Substitutions in a nanobody against a bacterial biotin/lipoyl attachment domain-containing protein

Target sequence: MAQFTVVLPQYGMGMQDGEIVKWLKGPGDKVEEGENLVEVEAAKTTVEVPSPVSGTLLQIVAQEGETVDVRAPIAVIETG

Starting nanobody: EVQLVESGGGVVQPGGSLRLSCAASGFTFSSYDMYWYRQAAGIERELIASISDSGRAHYVDSVKGRFTISRDNSENTMYLQMNSLRAEDTGLYYCTATDASNLNAPYIQFAYWGQGTLVTVSS

The predicted pose of the binder on its target:
């Protein structure tokens, strides 16, 4: 079984951080590749971060209401 | 060859402190984001803290206010200061790293999982 650490990607030039608005999945939920995991607000724009793989959401690292830096871990997914 | 070597684990009583070290070699340390994971018996590894190449730290809720991650780029070493230790903190502690320049991808797979350093919190 492999683990993938989902991080906050840089969506626009100059983006340094984003706020976790709402988790769409919880620990233990099965997720499909491309299925949205979480809504993030950055620079007054809301974006959704999709799962990079199909698997099980093991850990929510960044909680709703937290501001996290670009490249900071936000979740862990286990495949297989 | 990349090497990450954890040290500083031991046996402590609840409320005690330990400082873990992660000595790194084989890559340009100042260009890498660094991470601490832990694994209790019978549980999947969990991420507990991270520190970016620029020194920005993030913590999971269970360790906020008790643990402090830091790095010393001149010594190629990351640290985890663990205070107010609890029985739930018992486990094997691992460090890992990724090249900070690779990050338009929304995920990381870490390649390096050493033997770790054991922390036991018991009365």
């Amino acid at each position: 079984m492999a683990q993938f650490t989902v991080v906050l990607p840089q969506y626009g030039m100059g983006m340094q951080d984003g706020e976790i608005v709402k988790w769409l999945k919880g620990p233990g939920d099965k997720v499909e590749e491309g299925e949205n995991l979480v809504e993030v607000e950055a620079a007054k724009t809301t974006v959704e971060v999709p799962s990079p793989v199909s698997g099980t959401l093991l850990q929510i690292v960044a909680q709703e209401g937290e501001t996290v830096d670009v490249r900071a871990p936000i979740a862990v997914i286990e495949t297989g | 060859e990349v090497q990450l070597v954890e040290s500083g684990g031991g046996v402590v009583q609840p409320g005690g402190s330990l400082r873990l070290s992660c000595a790194a070699s084989g890559f340009t340390f100042s260009s890498y984001d660094m991470y601490w994971y832990r694994q209790a018996a019978g549980i999947e590894r969990e991420l507990i803290a991270s520190i970016s190449d620029s020194g920005r730290a993030h913590y999971v809720d269970s360790v906020k206010g008790r643990f402090t991650i830091s790095r010393d780029n001149s010594e190629n070493t990351m640290y985890l200061q663990m205070n107010s230790l609890r029985a739930e903190d018992t486990g094997l502690y691992y460090c890992t790293a990724t090249d900070a320049s690779n990050l338009n991808a929304p995920y990381i797979q870490f390649a390096y999982w050493g033997q770790g350093t054991l922390v036991t919190v018991s009365s």

The site is a set of target strands and their adjoining loops. The nanobody's CDR3 pairs backbone to backbone with target Thr5 and Val7, CDR1 and CDR2 meet the loop carrying target Arg71 and Pro73, and the framework lies against target Leu58, Gln59 and Val61. Numbering is sequential along each chain, with no antibody scheme applied. All structures and outcomes here are computed rather than measured, so read every effect on binding as a prediction. Each step is compared with the parent sequence, meaning the best design up to that point.

Step 1 makes two CDR3 substitutions, L103W and Y107I. Leu103 rests against target Arg71, and Tyr107 against target Phe4 and Pro52. Engineered into the parent sequence, the pair is predicted to loosen binding greatly. The variant cannot be placed on the target reliably. Tryptophan may crowd the Arg71 loop and isoleucine may be a poor stand-in for a flat ring, but the two effects cannot be separated.

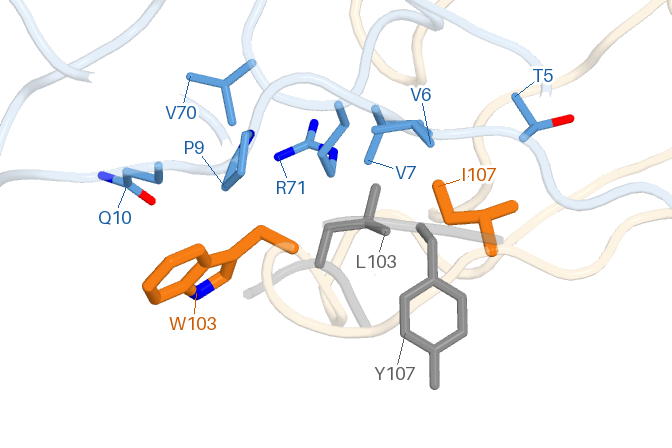
L103W and Y107I, with old side chains in gray, new ones in orange and target residues, including Val7, Gln10 and Arg71, in blue. In every panel, a dashed line is a polar contact in that particular model; the description keeps to bonds found in a majority of the models.

Step 2 combines D33W in CDR1 with D53W in CDR2. Both aspartates form salt bridges with target Arg71. When binding is modelled, the combination hurts it badly. No dependable complex emerges, plausibly because bulky neutral rings leave the arginine without its negative partners.

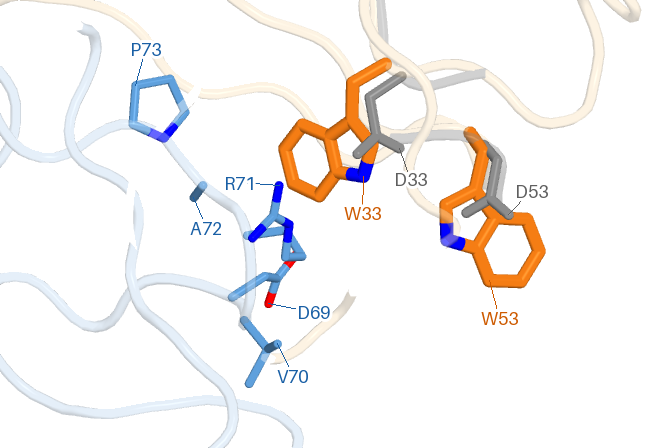
D33W and D53W beside the target stretch from Asp69 to Pro73.

Step 3 is Y35E, in CDR1, where the tyrosine lies against target Pro73. Judged against the parent sequence, it confers sharply diminished predicted binding, and the docking becomes uncertain. Aromatic rings pack well on proline, so the likely problem is exchanging that nonpolar contact for a charge that is costly to bury.

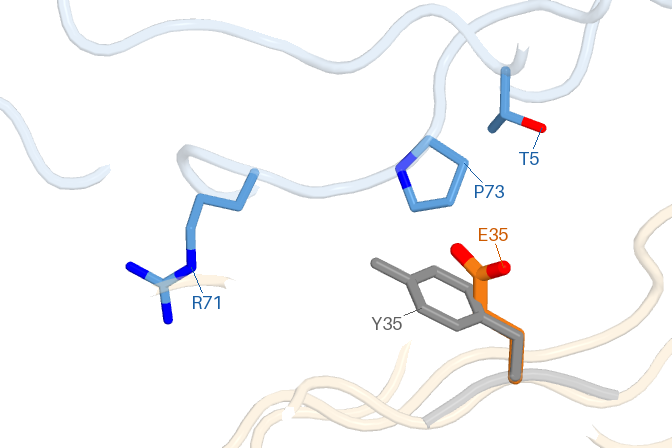
Y35E laid onto the parent's pose, with target Thr5, Arg71 and Pro73.

Step 4 is A100E, at a CDR3 alanine that only grazes target Arg71. The computed comparison with the parent comes out far worse, with no trustworthy pose. Another acid near an arginine looks attractive, but binder Asp33 and Asp53 already pair with it, and there may be no room for a glutamate.

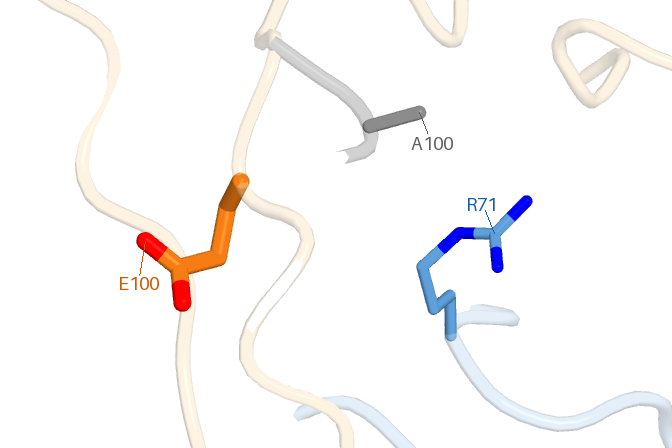
A100E laid onto the parent's pose, next to target Arg71.

Step 5 pairs Y35R with Y107W, replacing the tyrosine on target Pro73 and the one on target Phe4 and Pro52. The computed result is much weaker binding. There is no settled arrangement to inspect. A charge at binder position 35 may be unwelcome whatever its sign, although the larger ring at 107 could also be responsible.

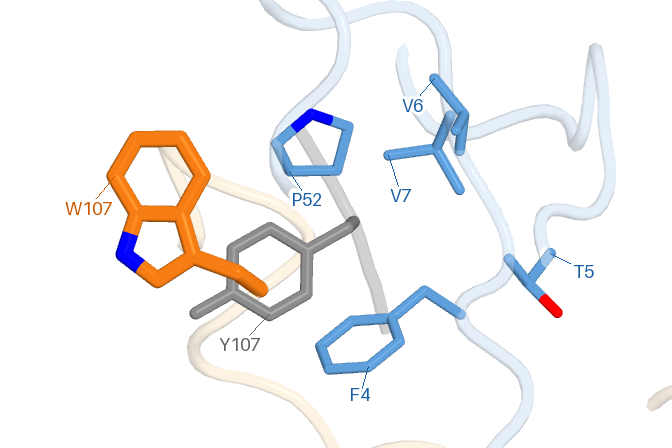
Y107W laid onto the parent's pose, with target Phe4 through Val7 and Pro52.

Step 6 makes R56K and Y107I. Arg56 in CDR2 lies against target Asp69 and forms a salt bridge with it, while Tyr107 covers target Phe4 and Pro52. Built into the parent sequence, these substitutions loosen predicted binding severely. Lys56 hardly reaches Asp69, and binder Tyr35 loses its contact with target Pro73, though Ile107 keeps the tyrosine's partners and adds target Val53. Lysine preserves the charge but probably lacks the reach and hydrogen-bonding geometry of arginine. Either substitution could account for the decline.

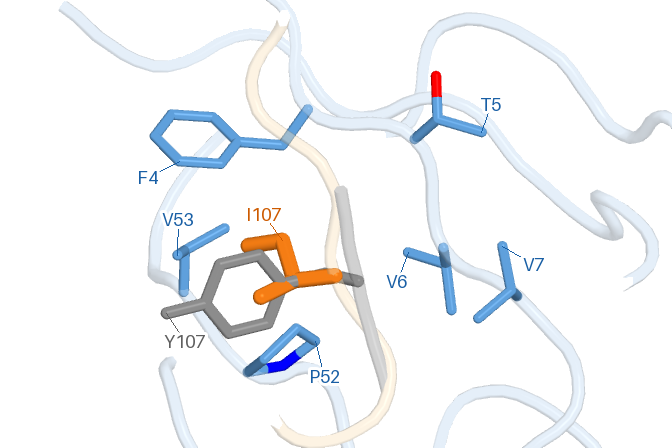
Y107I among target residues including Phe4, Pro52 and Val53.

Step 7 is P106M, at a CDR3 proline whose backbone hydrogen-bonds to that of target Val7. Evaluated in the model, it helps binding, and it joins the parent sequence. Met106 retains the backbone bond and extends onto target Pro9 and Pro50. A flexible nonpolar side chain suits those proline rings, and the added packing is the likely source of the gain.

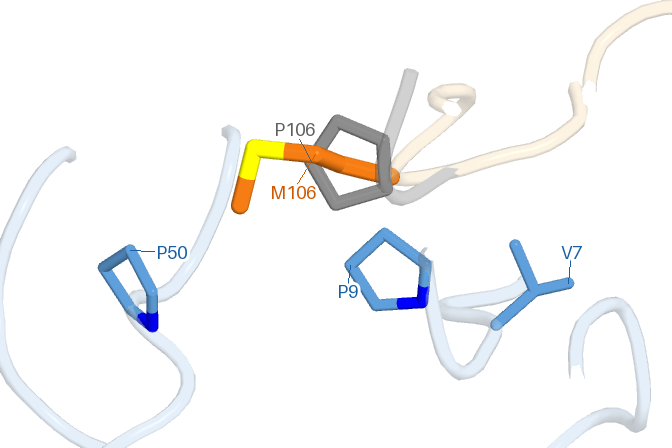
P106M with target Val7, Pro9 and Pro50.

Step 8 combines D33E, at a salt bridge to target Arg71, with Y107V, at the contact with target Phe4 and Pro52. Relative to the parent, now carrying Met106, the pair confers much poorer predicted binding. The model finds no convincing placement. Glutamate's extra carbon may misalign the salt bridge, valine may cover too little of the nonpolar patch, or both.

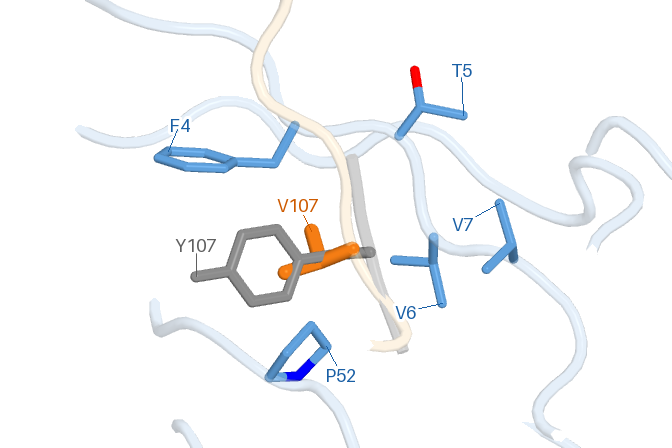
Y107V near target Phe4 through Val7 and Pro52.

Step 9 makes Y35H and I108V. Tyr35 sits on target Pro73, while Ile108 in CDR3 shares a backbone hydrogen bond with target Thr5 and leans on target Val7. Against the parent, the prediction is far worse. Val108 keeps both interactions and also packs against Thr5, but His35 has no consistent target contact, and binder Glu44 comes away from target Leu58. Losing the tyrosine is the likelier cause, in line with step 3, though it is not isolated here.

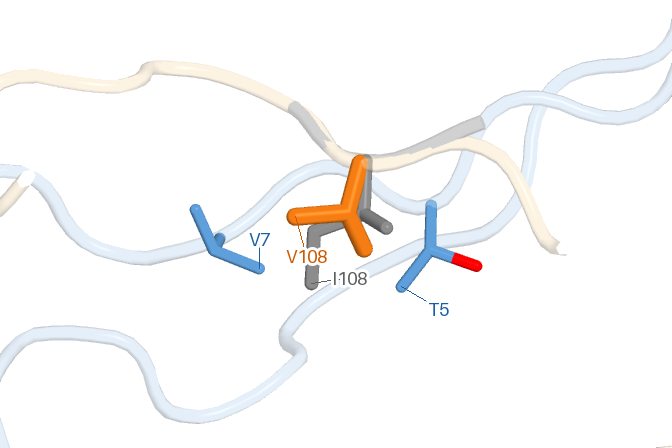
I108V with target Thr5 and Val7.

Step 10 is H58W, at a CDR2 histidine that touches target Val68 in the current parent. The calculation gives much weaker binding. Trp58 meets target Val61 and hydrogen-bonds to target Glu66, but binder Ser50 leaves target Pro73 and binder Val60 leaves target Val61. Binder Asp61 also loses its unfavorable proximity to target Glu66. The large ring seems to gain its own contacts by levering the neighboring surface away.

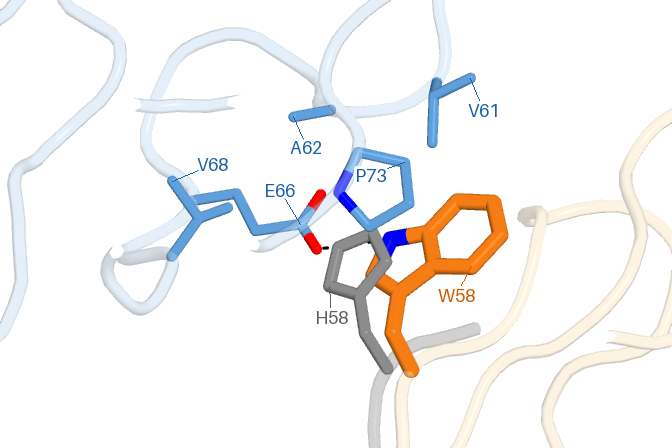
H58W among target residues including Val61, Glu66, Val68 and Pro73.

Step 11 is I108P, at the residue that pairs with the backbone of target Thr5 and touches target Val7. Introduced into the parent sequence, it is expected to loosen binding drastically, and no reliable pose remains. Proline has no amide hydrogen to donate and fits poorly in a strand, so it probably disrupts the pairing.

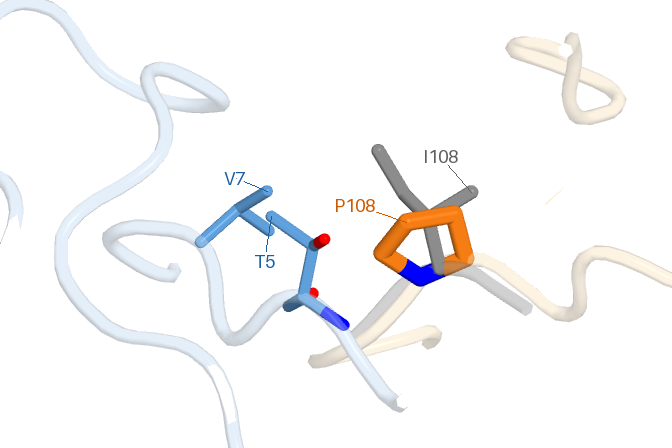
I108P beside target Thr5 and Val7.

Step 12 pairs Y107L with F110V in CDR3. Tyr107 lies on target Phe4 and Pro52, and Phe110 just brushes target Thr5. Modelled binding suffers heavily. Yet Leu107 keeps both partners, Val110 gains packing and a backbone hydrogen bond with target Gln3, and binder Ile108 adds packing on target Thr5. The contacts do not explain this result.

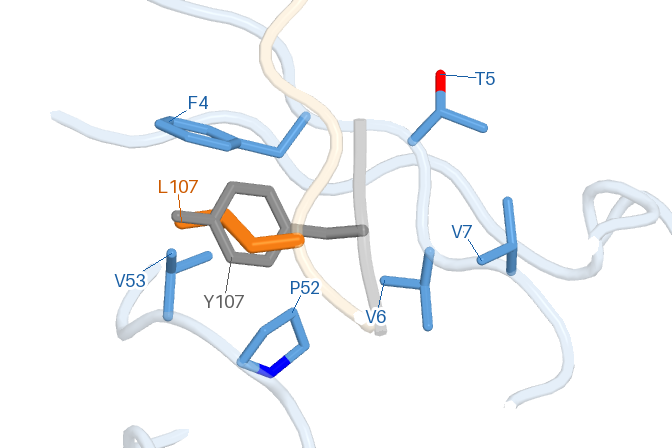
Y107L with target residues including Phe4, Pro52 and Val53.

Step 13 makes L103F and Y107M. In this parent, Leu103 has a backbone hydrogen bond with target Gln10 and nestles among target Gln10, Val70 and Arg71, while Tyr107 still meets target Phe4 and Pro52. Compared with the parent, the pair confers greatly reduced predicted binding. Phe103 loses the backbone bond and the Val70 contact. Met107 keeps the old partners and adds target Val53, and binder Glu44 gains a hydrogen bond to target Gln3. The ring at 103 may displace the backbone, but removing Tyr107 could matter as much.

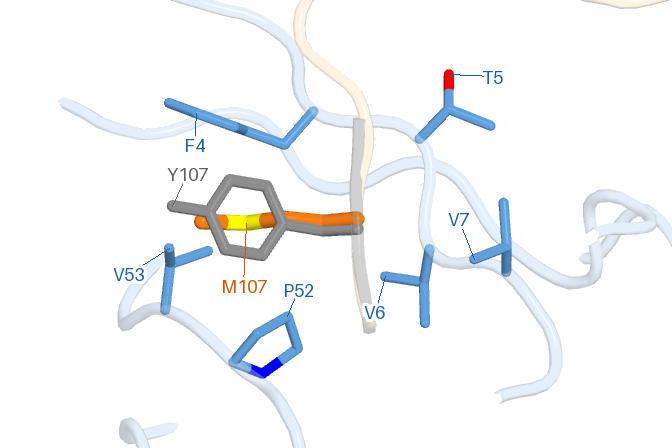
Y107M alongside target Phe4 through Val7, Pro52 and Val53.

Step 14 is L103T alone, replacing that same leucine among target Gln10, Val70 and Arg71. Variant and parent come out about equivalent in predicted binding, and the parent keeps leucine. Thr103 holds the backbone bond and the packing on Gln10 and Val70, gives up Arg71 and adds a hydrogen bond to Gln10. The polar gain may roughly offset the lost packing.

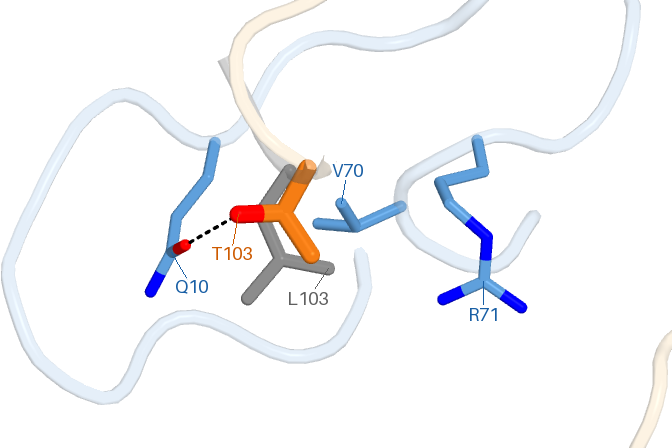
L103T with target Gln10, Val70 and Arg71.

Step 15 combines H58Q and N104S. His58 contacts target Val68, and Asn104 in CDR3 skims target Pro9 and Gln10. The computed outcome is tighter binding, and both substitutions are carried forward. Gln58 hydrogen-bonds to the backbone of target Pro73, while Ser104 stays as peripheral as the asparagine was. A slim polar side chain may fit where tryptophan was disruptive, although a contribution from Ser104 cannot be excluded.

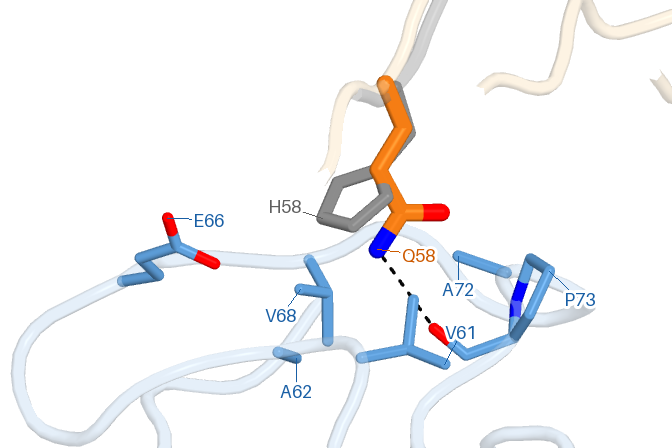
H58Q among target residues including Val68, Ala72 and Pro73.

Step 16 makes T98D and A111P, at opposite ends of CDR3, where neither residue has a lasting contact with the target. Engineered into the parent sequence, they tighten predicted binding and are both kept. The new residues also stay off the target, but the loop between them adjusts. Binder Ala100 now packs against target Arg71, binder Ile108 shifts its packing from target Val7 to Thr5, and binder Gln109 leaves target Phe4. This suggests an indirect effect on loop shape or stiffness, which cannot be assigned to either substitution.

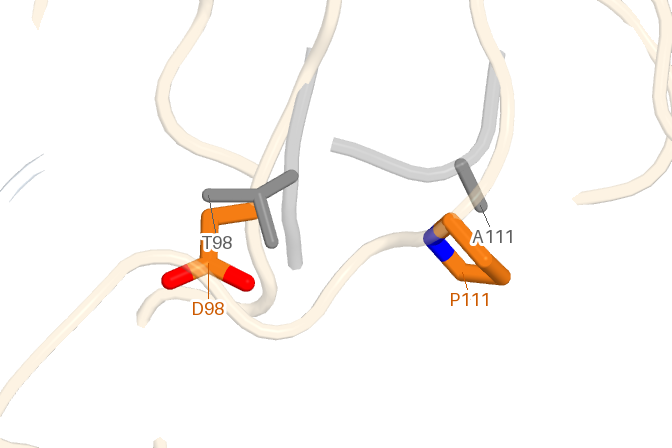
T98D and A111P, with no target residue close enough to be drawn.

The best design overall carries H58Q, T98D, N104S, P106M and A111P. Its predicted binding is far better than that of the starting nanobody, and its interface is modelled with confidence.

Final sequence: EVQLVESGGGVVQPGGSLRLSCAASGFTFSSYDMYWYRQAAGIERELIASISDSGRAQYVDSVKGRFTISRDNSENTMYLQMNSLRAEDTGLYYCTADDASNLSAMYIQFPYWGQGTLVTVSS

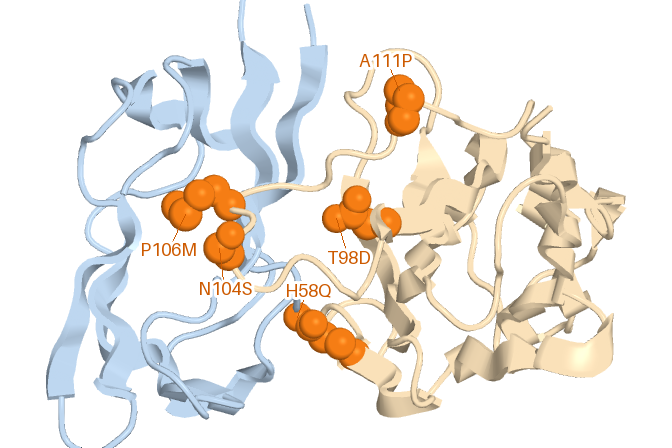
The final complex, with the target in pale blue, the binder in pale orange and the side chains that differ from the start as orange spheres.

For this target, the predictions favor a CDR3 whose backbone pairs with target Gln10, Val7 and Thr5 through binder positions 103, 106 and 108. They favor a long nonpolar side chain at 106 to cover the target's prolines, and isoleucine over proline at 108. Position 103 accepts leucine or threonine. Tyrosine is the safest choice at 107, since every variant lacking it fares much worse, although each also carries a second substitution.

Around target Arg71, the predictions favor keeping binder Asp33 and Asp53, with a small residue at 100 and Arg56 reaching target Asp69. Target Pro73 is best served by a tyrosine at binder position 35 and, probably, a slim hydrogen-bond donor at 58. The unchanged framework adds Tyr37 on target Thr5, Leu47 and Val60 on target Val61, and Lys64 on target Glu66, while binder Asp98 and Pro111 are favored together away from the contact surface. The models argue against a charge at 35, glutamate at 100, tryptophan at 58, and bulky rings in place of the aspartates that hold target Arg71.